# Designing a nanobody against a bacterial tetratricopeptide repeat protein

The target was a bacterial tetratricopeptide repeat protein, or possibly one domain of it: MNFEAFTNSLSQAVPSKELSVYLQSLWYDGKGDWNKAHTIIQDMEDETGSWIHAYLHRKEGDKWNANYWYTRASKSMPHYDLEQEWEEIVKALL

The starting nanobody, numbered sequentially along its chain: QVQLQESGGGLVQPGGSLRLSCAASGTSLSIFAMGWYRQAPGKERELVASIFTRYATFYAESVEGRFTISRDNVKNTLYLQMNSLKPEDTAMYYCRDESSKSWGQGTQVTVSS

Backbone model:
Amino acid sequence: MNFEAFTNSLSQAVPSKELSVYLQSLWYDGKGDWNKAHTIIQDMEDETGSWIHAYLHRKEGDKWNANYWYTRASKSMPHYDLEQEWEEIVKALL
Amino acid sequence: QVQLQESGGGLVQPGGSLRLSCAASGTSLSIFAMGWYRQAPGKERELVASIFTRYATFYAESVEGRFTISRDNVKNTLYLQMNSLKPEDTAMYYCRDESSKSWGQGTQVTVSS
Repeated sequence: MNFEAFTNSLSQAVPSKELSVYLQSLWYDGKGDWNKAHTIIQDMEDETGSWIHAYLHRKEGDKWNANYWYTRASKSMPHYDLEQEWEEIVKALL
Repeated sequence: QVQLQESGGGLVQPGGSLRLSCAASGTSLSIFAMGWYRQAPGKERELVASIFTRYATFYAESVEGRFTISRDNVKNTLYLQMNSLKPEDTAMYYCRDESSKSWGQGTQVTVSS
């Protein structure tokens, strides 16, 4: 599915079962359910999981924890807004 | 805690336009799922429009093509542009932050000739 289809799916009650665990986390975050998004990703130890984890902590304002996870993702905290980062992560994973 | 304050309601003739505003405080970031709801006398509160991200907006069928939801991330303000207003749009309009489930106090919109 493309980015437009992914964002259109936010009107639905649940994400598509065919979405990766990473995209399901981002789907719930886009829906406004930060806790569910975090629960899905919190045990993913790879670079992709760490990136999403970092983004979620940046979104909640926990910059110390966010920096920890950005480092594990081999990235630095972005200077651009959270919606742009969400779009970047989703597009990288679609 | 998120605090929400609506404004911009009023009396308008059919076919007219209004722009509702919802000022949010206690939130500083651009990604929040928010919505506009309305409640007409004797009816249940109903969803009018939602914005989940700046890329994902949704509308009730009764308002699609006439209403536009938008957000100004610098001002932390949610908007509802209402065009081609009809008498059936008469209601108290509320904004809601979907993450915190907080409501504003509402602003009255009355469409009559």

Every structure and every change in binding here was predicted by computer, and none was observed in an experiment.

## The binder's CDR1 and CDR2 loops

Our first design made two swaps in the binder, Ile31 to Val in CDR1 and Phe52 to Met in CDR2, and was predicted to bind less tightly than the starting sequence, our baseline. One swap shortened a branched side chain, and the other traded a ring for a flexible chain. Neither binder could be placed reliably on the target, so there were no contacts to explain the loss.

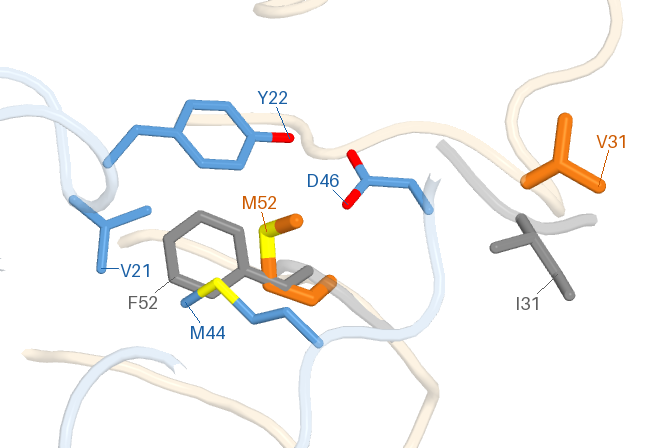
Phe52 to Met and Ile31 to Val near target Val21, Tyr22, Met44 and Asp46, with the old binder laid onto the new pose, old side chains gray, new ones orange and target residues blue. Dashes in these pictures mark polar contacts in a single prediction; some don't hold up in repeat predictions, and the text doesn't count them.

For Ile31 to Asn on its own, the computed verdict was a setback. A polar amide had replaced a hydrocarbon side chain, but the binding position remained uncertain, and we could not tie the result to any contact.

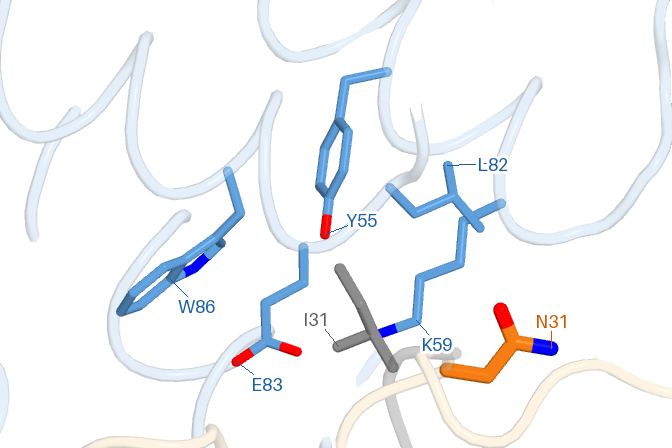
Ile31 to Asn, with target Tyr55, Lys59, Leu82, Glu83 and Trp86.

It seemed that Leu29 to Ile in CDR1, paired with Phe58 to Ile in CDR2, left predicted affinity lower. Both positions stayed hydrophobic while changing shape. Again no trustworthy complex emerged, and the starting sequence remained the baseline.

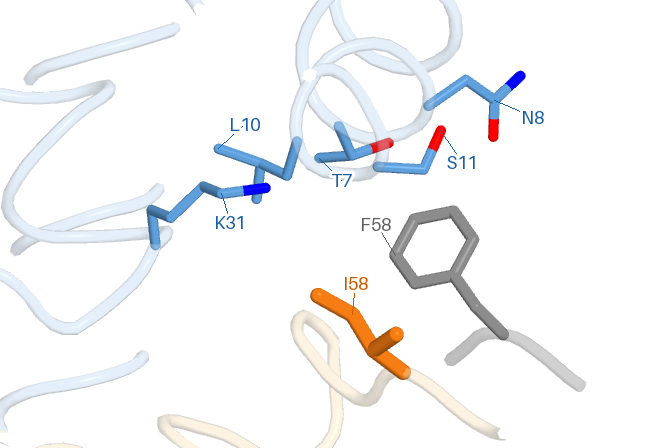
Phe58 to Ile, with target Thr7, Asn8, Leu10, Ser11 and Lys31.

## Across the three loops

When Ala33 to Ser, Phe52 to Tyr, Phe58 to Glu and Ser99 to Phe were introduced together, modelled binding improved. For the first time, the binder settled into a credible position. In CDR1, its Ser33 made a hydrogen bond to the backbone of target Gly30. In CDR2, Tyr52 lay against target Leu10 and Lys31, while Glu58 only grazed target Ser11. In CDR3, Phe99 rested on target Trp34, Lys59 and Glu60.

An aromatic ring can cover both hydrophobic residues and the carbon stems of lysine and glutamate, which plausibly suited these patches. We could not credit any one swap, and all four went into the new baseline.

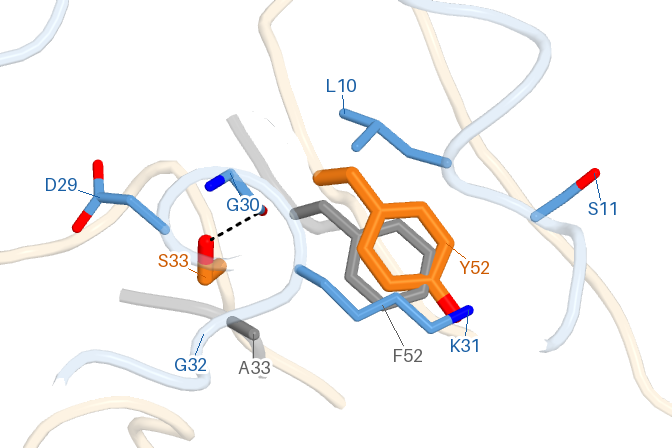
Phe52 to Tyr and Ala33 to Ser, with target Leu10, Ser11, Gly30 and Lys31.

Against that baseline, the Tyr52 to Val variant lost heavily on predicted affinity. Tyrosine had bridged target Leu10 and Lys31, and with valine the whole arrangement became uncertain. A short, branched side chain probably could not span that surface.

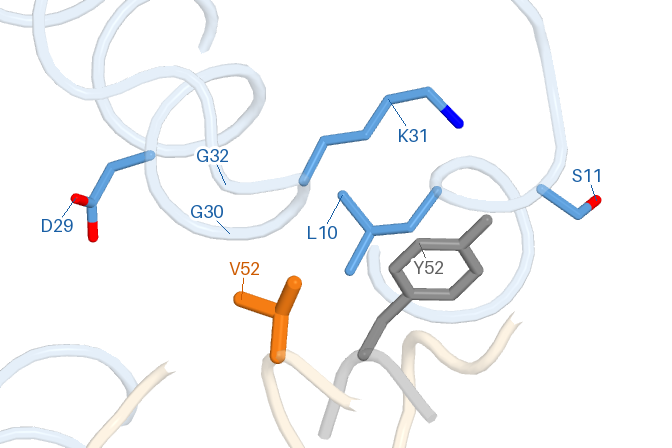
Tyr52 to Val, with target Leu10, Ser11, Gly30 and Lys31.

Following Leu29 to Asn, Ser30 to Leu, Ala56 to Glu in CDR2 and Phe99 to Leu, the binder was expected to hold the target far less tightly. In the baseline, its Leu29 and Ala56 had just brushed target Leu82 and Thr7, respectively, and its Ser30 had leaned on target Lys59. Phe99 had covered the patch around target Trp34. The variant had no dependable placement. Losing the ring was a plausible cause, but the other swaps could have contributed.

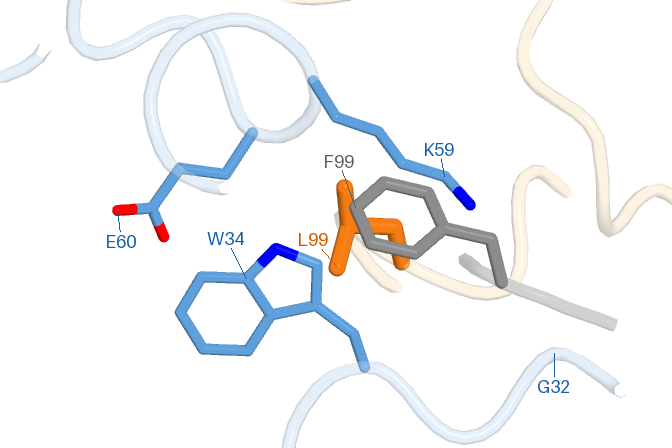
Phe99 to Leu, with target Gly32, Trp34, Lys59 and Glu60.

The computed result for Tyr52 to Glu with Phe99 to Ala was a large setback. The complex again became ill-defined. A charged group replaced the ring beside target Leu10, and a mere methyl replaced the ring on target Trp34. Either change might have been enough.

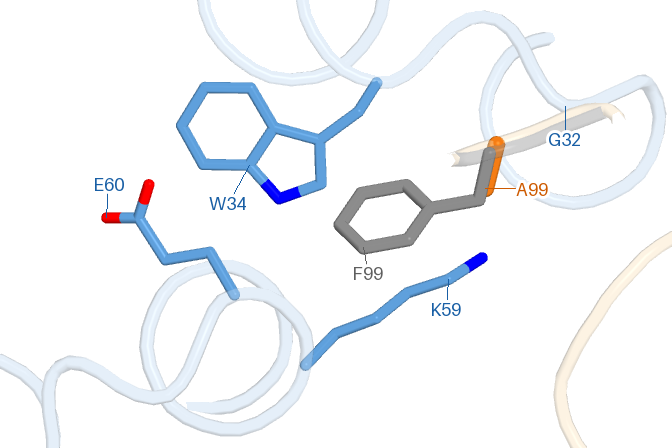
Phe99 to Ala, laid onto the baseline's pose, with target Gly32, Trp34, Lys59 and Glu60.

Glu98 to Tyr, in CDR3, appeared to leave predicted affinity much higher. Glutamate had scarcely reached target Gly32, whereas tyrosine lay against it. Glycine has no side chain, so it exposes backbone that a large uncharged group can cover. Contacts also appeared over in CDR2: binder Thr53 met target Gly30, and binder Tyr55 packed against target Thr7 and hydrogen-bonded to target Glu87. The swap may therefore have helped seat the whole binder, and it joined the baseline.

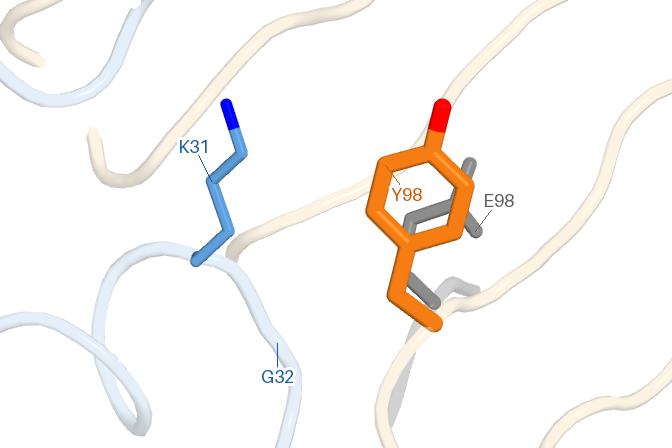
Glu98 to Tyr, with target Lys31 and Gly32.

When Ser33 to Asn and Tyr52 to Gln were put into this baseline, modelled binding declined steeply. Serine had bonded to the backbone of target Gly30, and tyrosine had by now spread over target Leu10, Ser11 and Lys31. With the two amides, the binder could not be positioned with confidence. Asparagine may have been too bulky and glutamine a poor substitute for a ring, but we could not separate the effects.

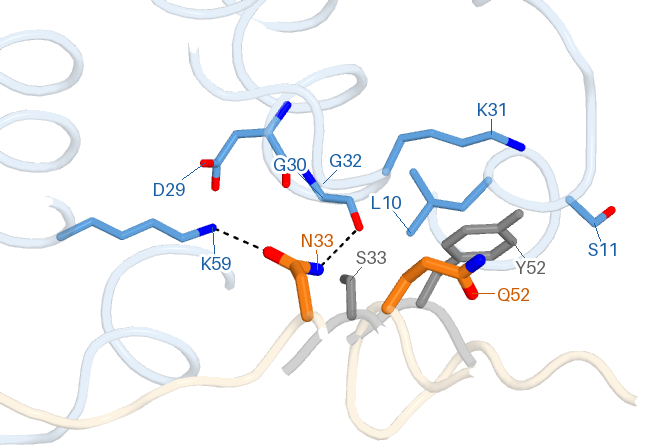
Ser33 to Asn and Tyr52 to Gln, with target Leu10, Ser11, Gly30 and Lys31.

## CDR1 and the surrounding contacts

Compared with the baseline, the design with Leu29 to Ser and Ser30 to Thr won on predicted affinity. The contacts did not explain why. Binder position 29 had no lasting contact before or after, and position 30 gave up its light touch on target Lys59 and Leu82. A salt bridge from binder Arg54 to target Glu83 disappeared too. The benefit may have lain within the loop itself, and we carried both swaps forward.

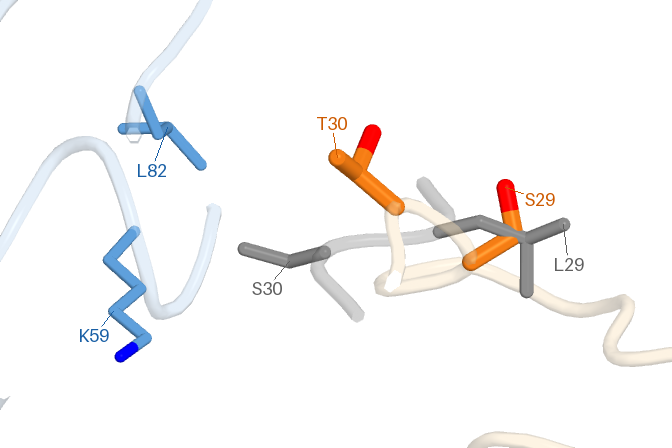
Ser30 to Thr and Leu29 to Ser, with target Lys59 and Leu82.

With Phe32 to Met in CDR1 and Tyr98 to Ile, the binder was expected to bind about as tightly as the baseline. Phenylalanine had sat against target Lys59, Leu82, Glu83 and Trp86, and methionine kept all but Lys59. Isoleucine still covered target Gly32, and binder Ala56 gained contact with target Leu10. Sizeable nonpolar side chains thus seemed acceptable as a pair, although one swap could have offset the other. The baseline stayed as it was.

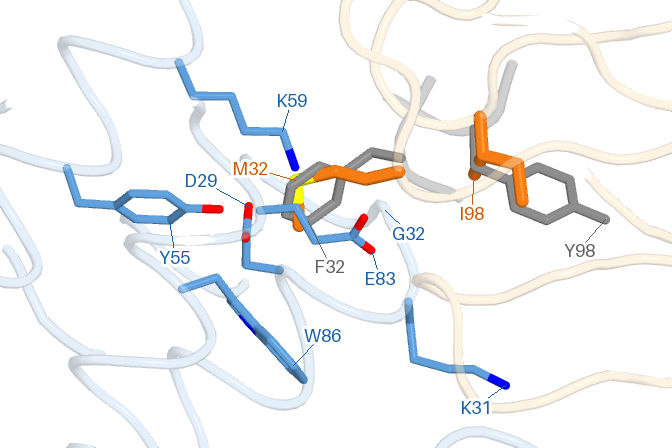
Phe32 to Met and Tyr98 to Ile, with target Gly32, Lys59, Glu83 and Trp86.

Tyr52 to Leu amounted to a major setback in the predictions. The ring's contacts with target Leu10, Ser11 and Lys31 gave way to an unresolved complex. Leucine is larger than valine and fared badly too, suggesting that hydrophobicity alone was not enough. The site probably needed tyrosine's reach, flat face or hydroxyl.

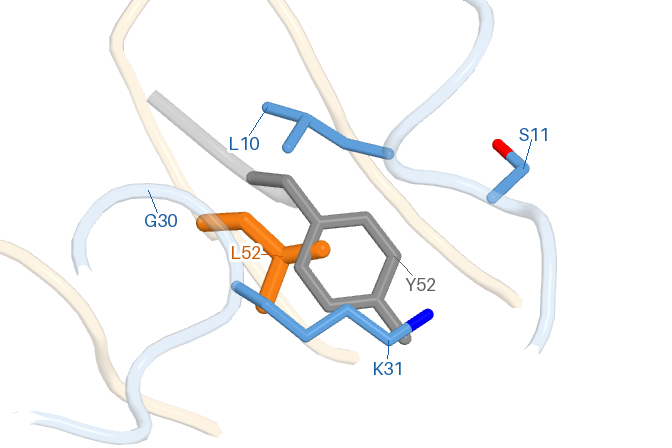
Tyr52 to Leu, with target Leu10, Ser11, Gly30 and Lys31.

Ser33 to Ala, a return to the starting residue, seemed to leave computed affinity lower. Alanine only skimmed target Gly30, Lys31 and Gly32, and the hydrogen bond to the Gly30 backbone was gone. Binder Tyr52 also lost contact with target Ser11, while binder Ala56 picked up target Leu10. Since serine and alanine differ only by a hydroxyl, this was our cleanest evidence that the hydrogen bond helped.

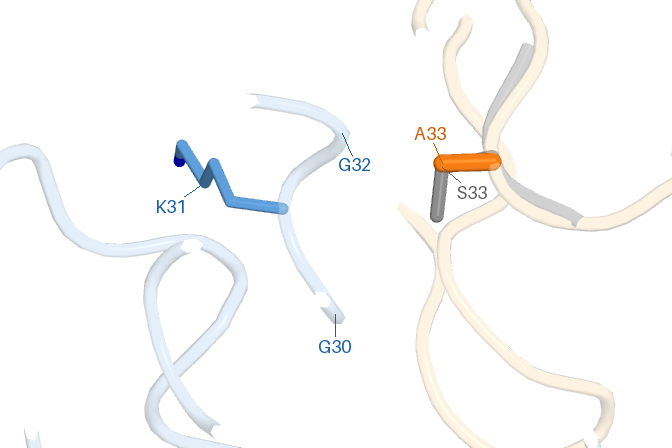
Ser33 to Ala, with target Gly30, Lys31 and Gly32.

## The target's helices and its glycine-flanked turn

Once Ser28 to Ala in CDR1 and Tyr55 to Val in CDR2 were introduced into the binder, predicted binding fell sharply. Position 28 lost only a glancing contact with target Lys59. Binder Tyr55, however, had nestled among target Phe3, Thr7, Trp86 and Glu87, hydrogen-bonding to that glutamate, and valine kept just a faint contact with Thr7. Binder Thr53 also shifted from target Gly30 to Leu10. The missing tyrosine was the likelier cause, although it was never swapped alone.

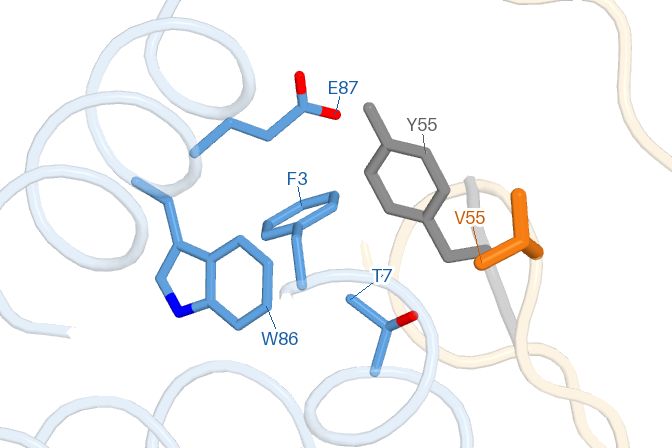
Tyr55 to Val, with target Phe3, Thr7, Trp86 and Glu87.

Set against the baseline, the variant with Phe32 to Tyr and Ser33 to Asp lost by a wide margin on modelled affinity. No reliable arrangement replaced the packing of binder Phe32 or the hydrogen bond from binder Ser33. The added hydroxyl may have crowded the site around target Leu82 and Trp86. Aspartate, for its part, is negatively charged and cannot ordinarily donate a hydrogen bond as serine can. Either could have done the damage.

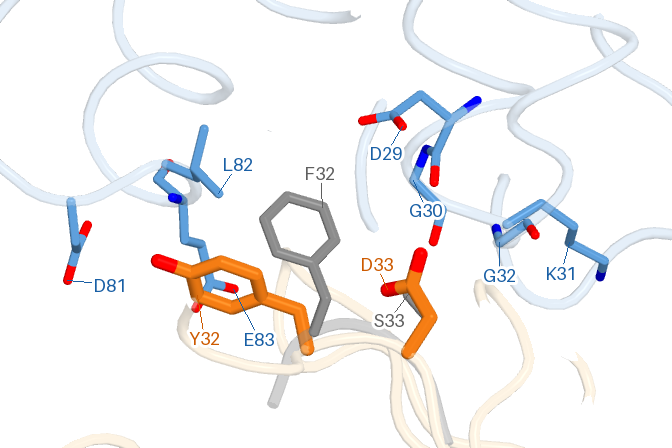
Phe32 to Tyr and Ser33 to Asp, laid onto the baseline's pose, with target Asp29, Gly30, Leu82 and Glu83.

Following Ile31 to Thr, the binder was predicted to bind less tightly. Isoleucine had made only slight contact with target Glu83, and threonine made none that persisted. Next door, binder Phe32 lost its packing on target Trp86. Isoleucine may have been supporting the loop's shape, which would also fit the earlier losses with asparagine and in the design containing valine.

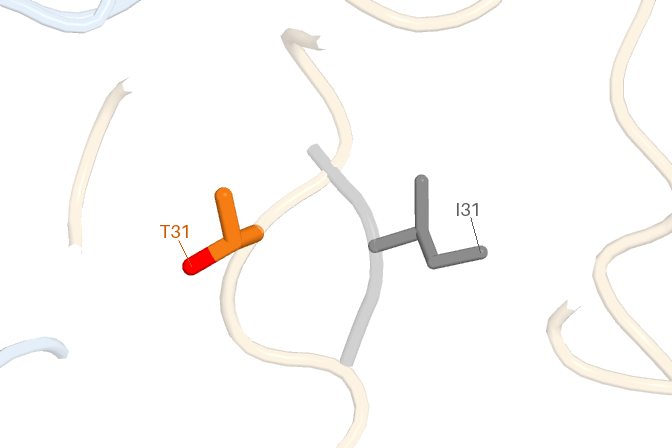
Ile31 to Thr, with no target residue near enough to be drawn.

For Tyr98 to Val, the prediction was a large setback. Valine still lay against target Gly32, so that contact alone did not explain the result. Elsewhere, binder Tyr52 lost target Ser11 and binder Thr53 lost target Gly30, although binder Arg54 regained its salt bridge to target Glu83. Since isoleucine had been tolerated here alongside Met32, valine may have been too small to keep the loops seated.

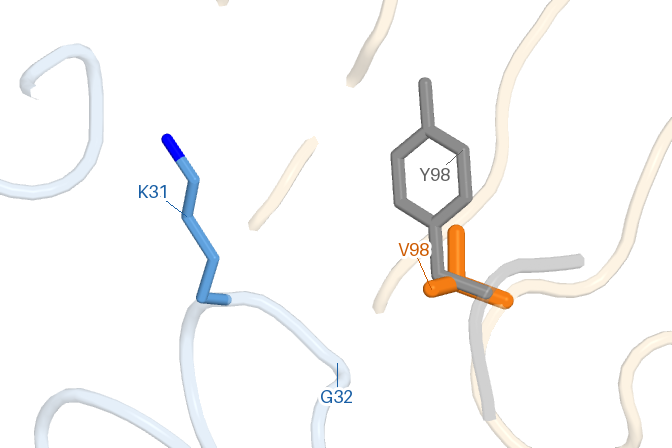
Tyr98 to Val, with target Lys31 and Gly32.

## What this target wants

The best design overall was the baseline established by Leu29 to Ser and Ser30 to Thr. It also carried Ser33, Tyr52, Glu58, Tyr98 and Phe99. It had a confidently modelled interface and was predicted to bind far better than the start.

Its sequence was: QVQLQESGGGLVQPGGSLRLSCAASGTSSTIFSMGWYRQAPGKERELVASIYTRYATEYAESVEGRFTISRDNVKNTLYLQMNSLKPEDTAMYYCRDYFSKSWGQGTQVTVSS

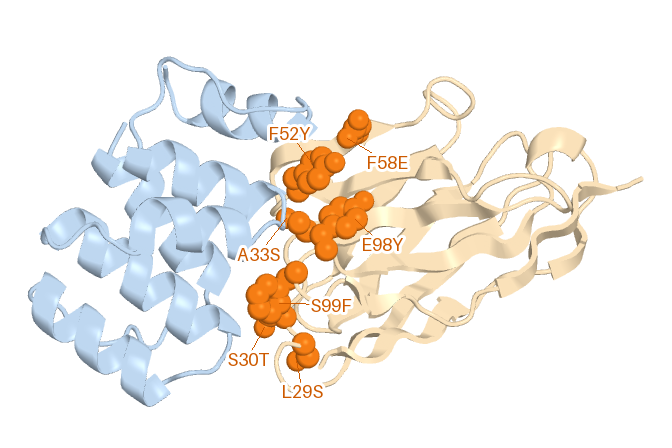
The whole final complex, with the target pale blue, the binder pale orange and the side chains that differ from the start as orange spheres.

Around the target's turn from Gly30 to Gly32, the predictions favored a small hydrogen-bonding serine at binder position 33, tyrosine at 52 reaching across to target Leu10 and Ser11, and a large uncharged side chain at 98, with tyrosine the best supported.

Along the helices, they favored binder Phe32, or possibly methionine, against target Leu82 and Trp86. They also favored binder Tyr55 by target Phe3, Thr7 and Glu87, and binder Phe99 on target Trp34, although none of these positions was varied alone. Binder Thr53 packed on target Gly30 and Trp86, while binder Arg54 and framework Arg71 formed salt bridges to target Glu87 and Glu83, respectively. Those residues were never swapped.

The predictions argued against valine or leucine at binder position 52, valine or glutamate at 98, alanine at 33 and polar replacements for Ile31. With less certainty, they also disfavored asparagine or aspartate at 33 and smaller side chains at 55 and 99. Above all, they favored broad aromatic packing around a small residue that could bond to the target's backbone.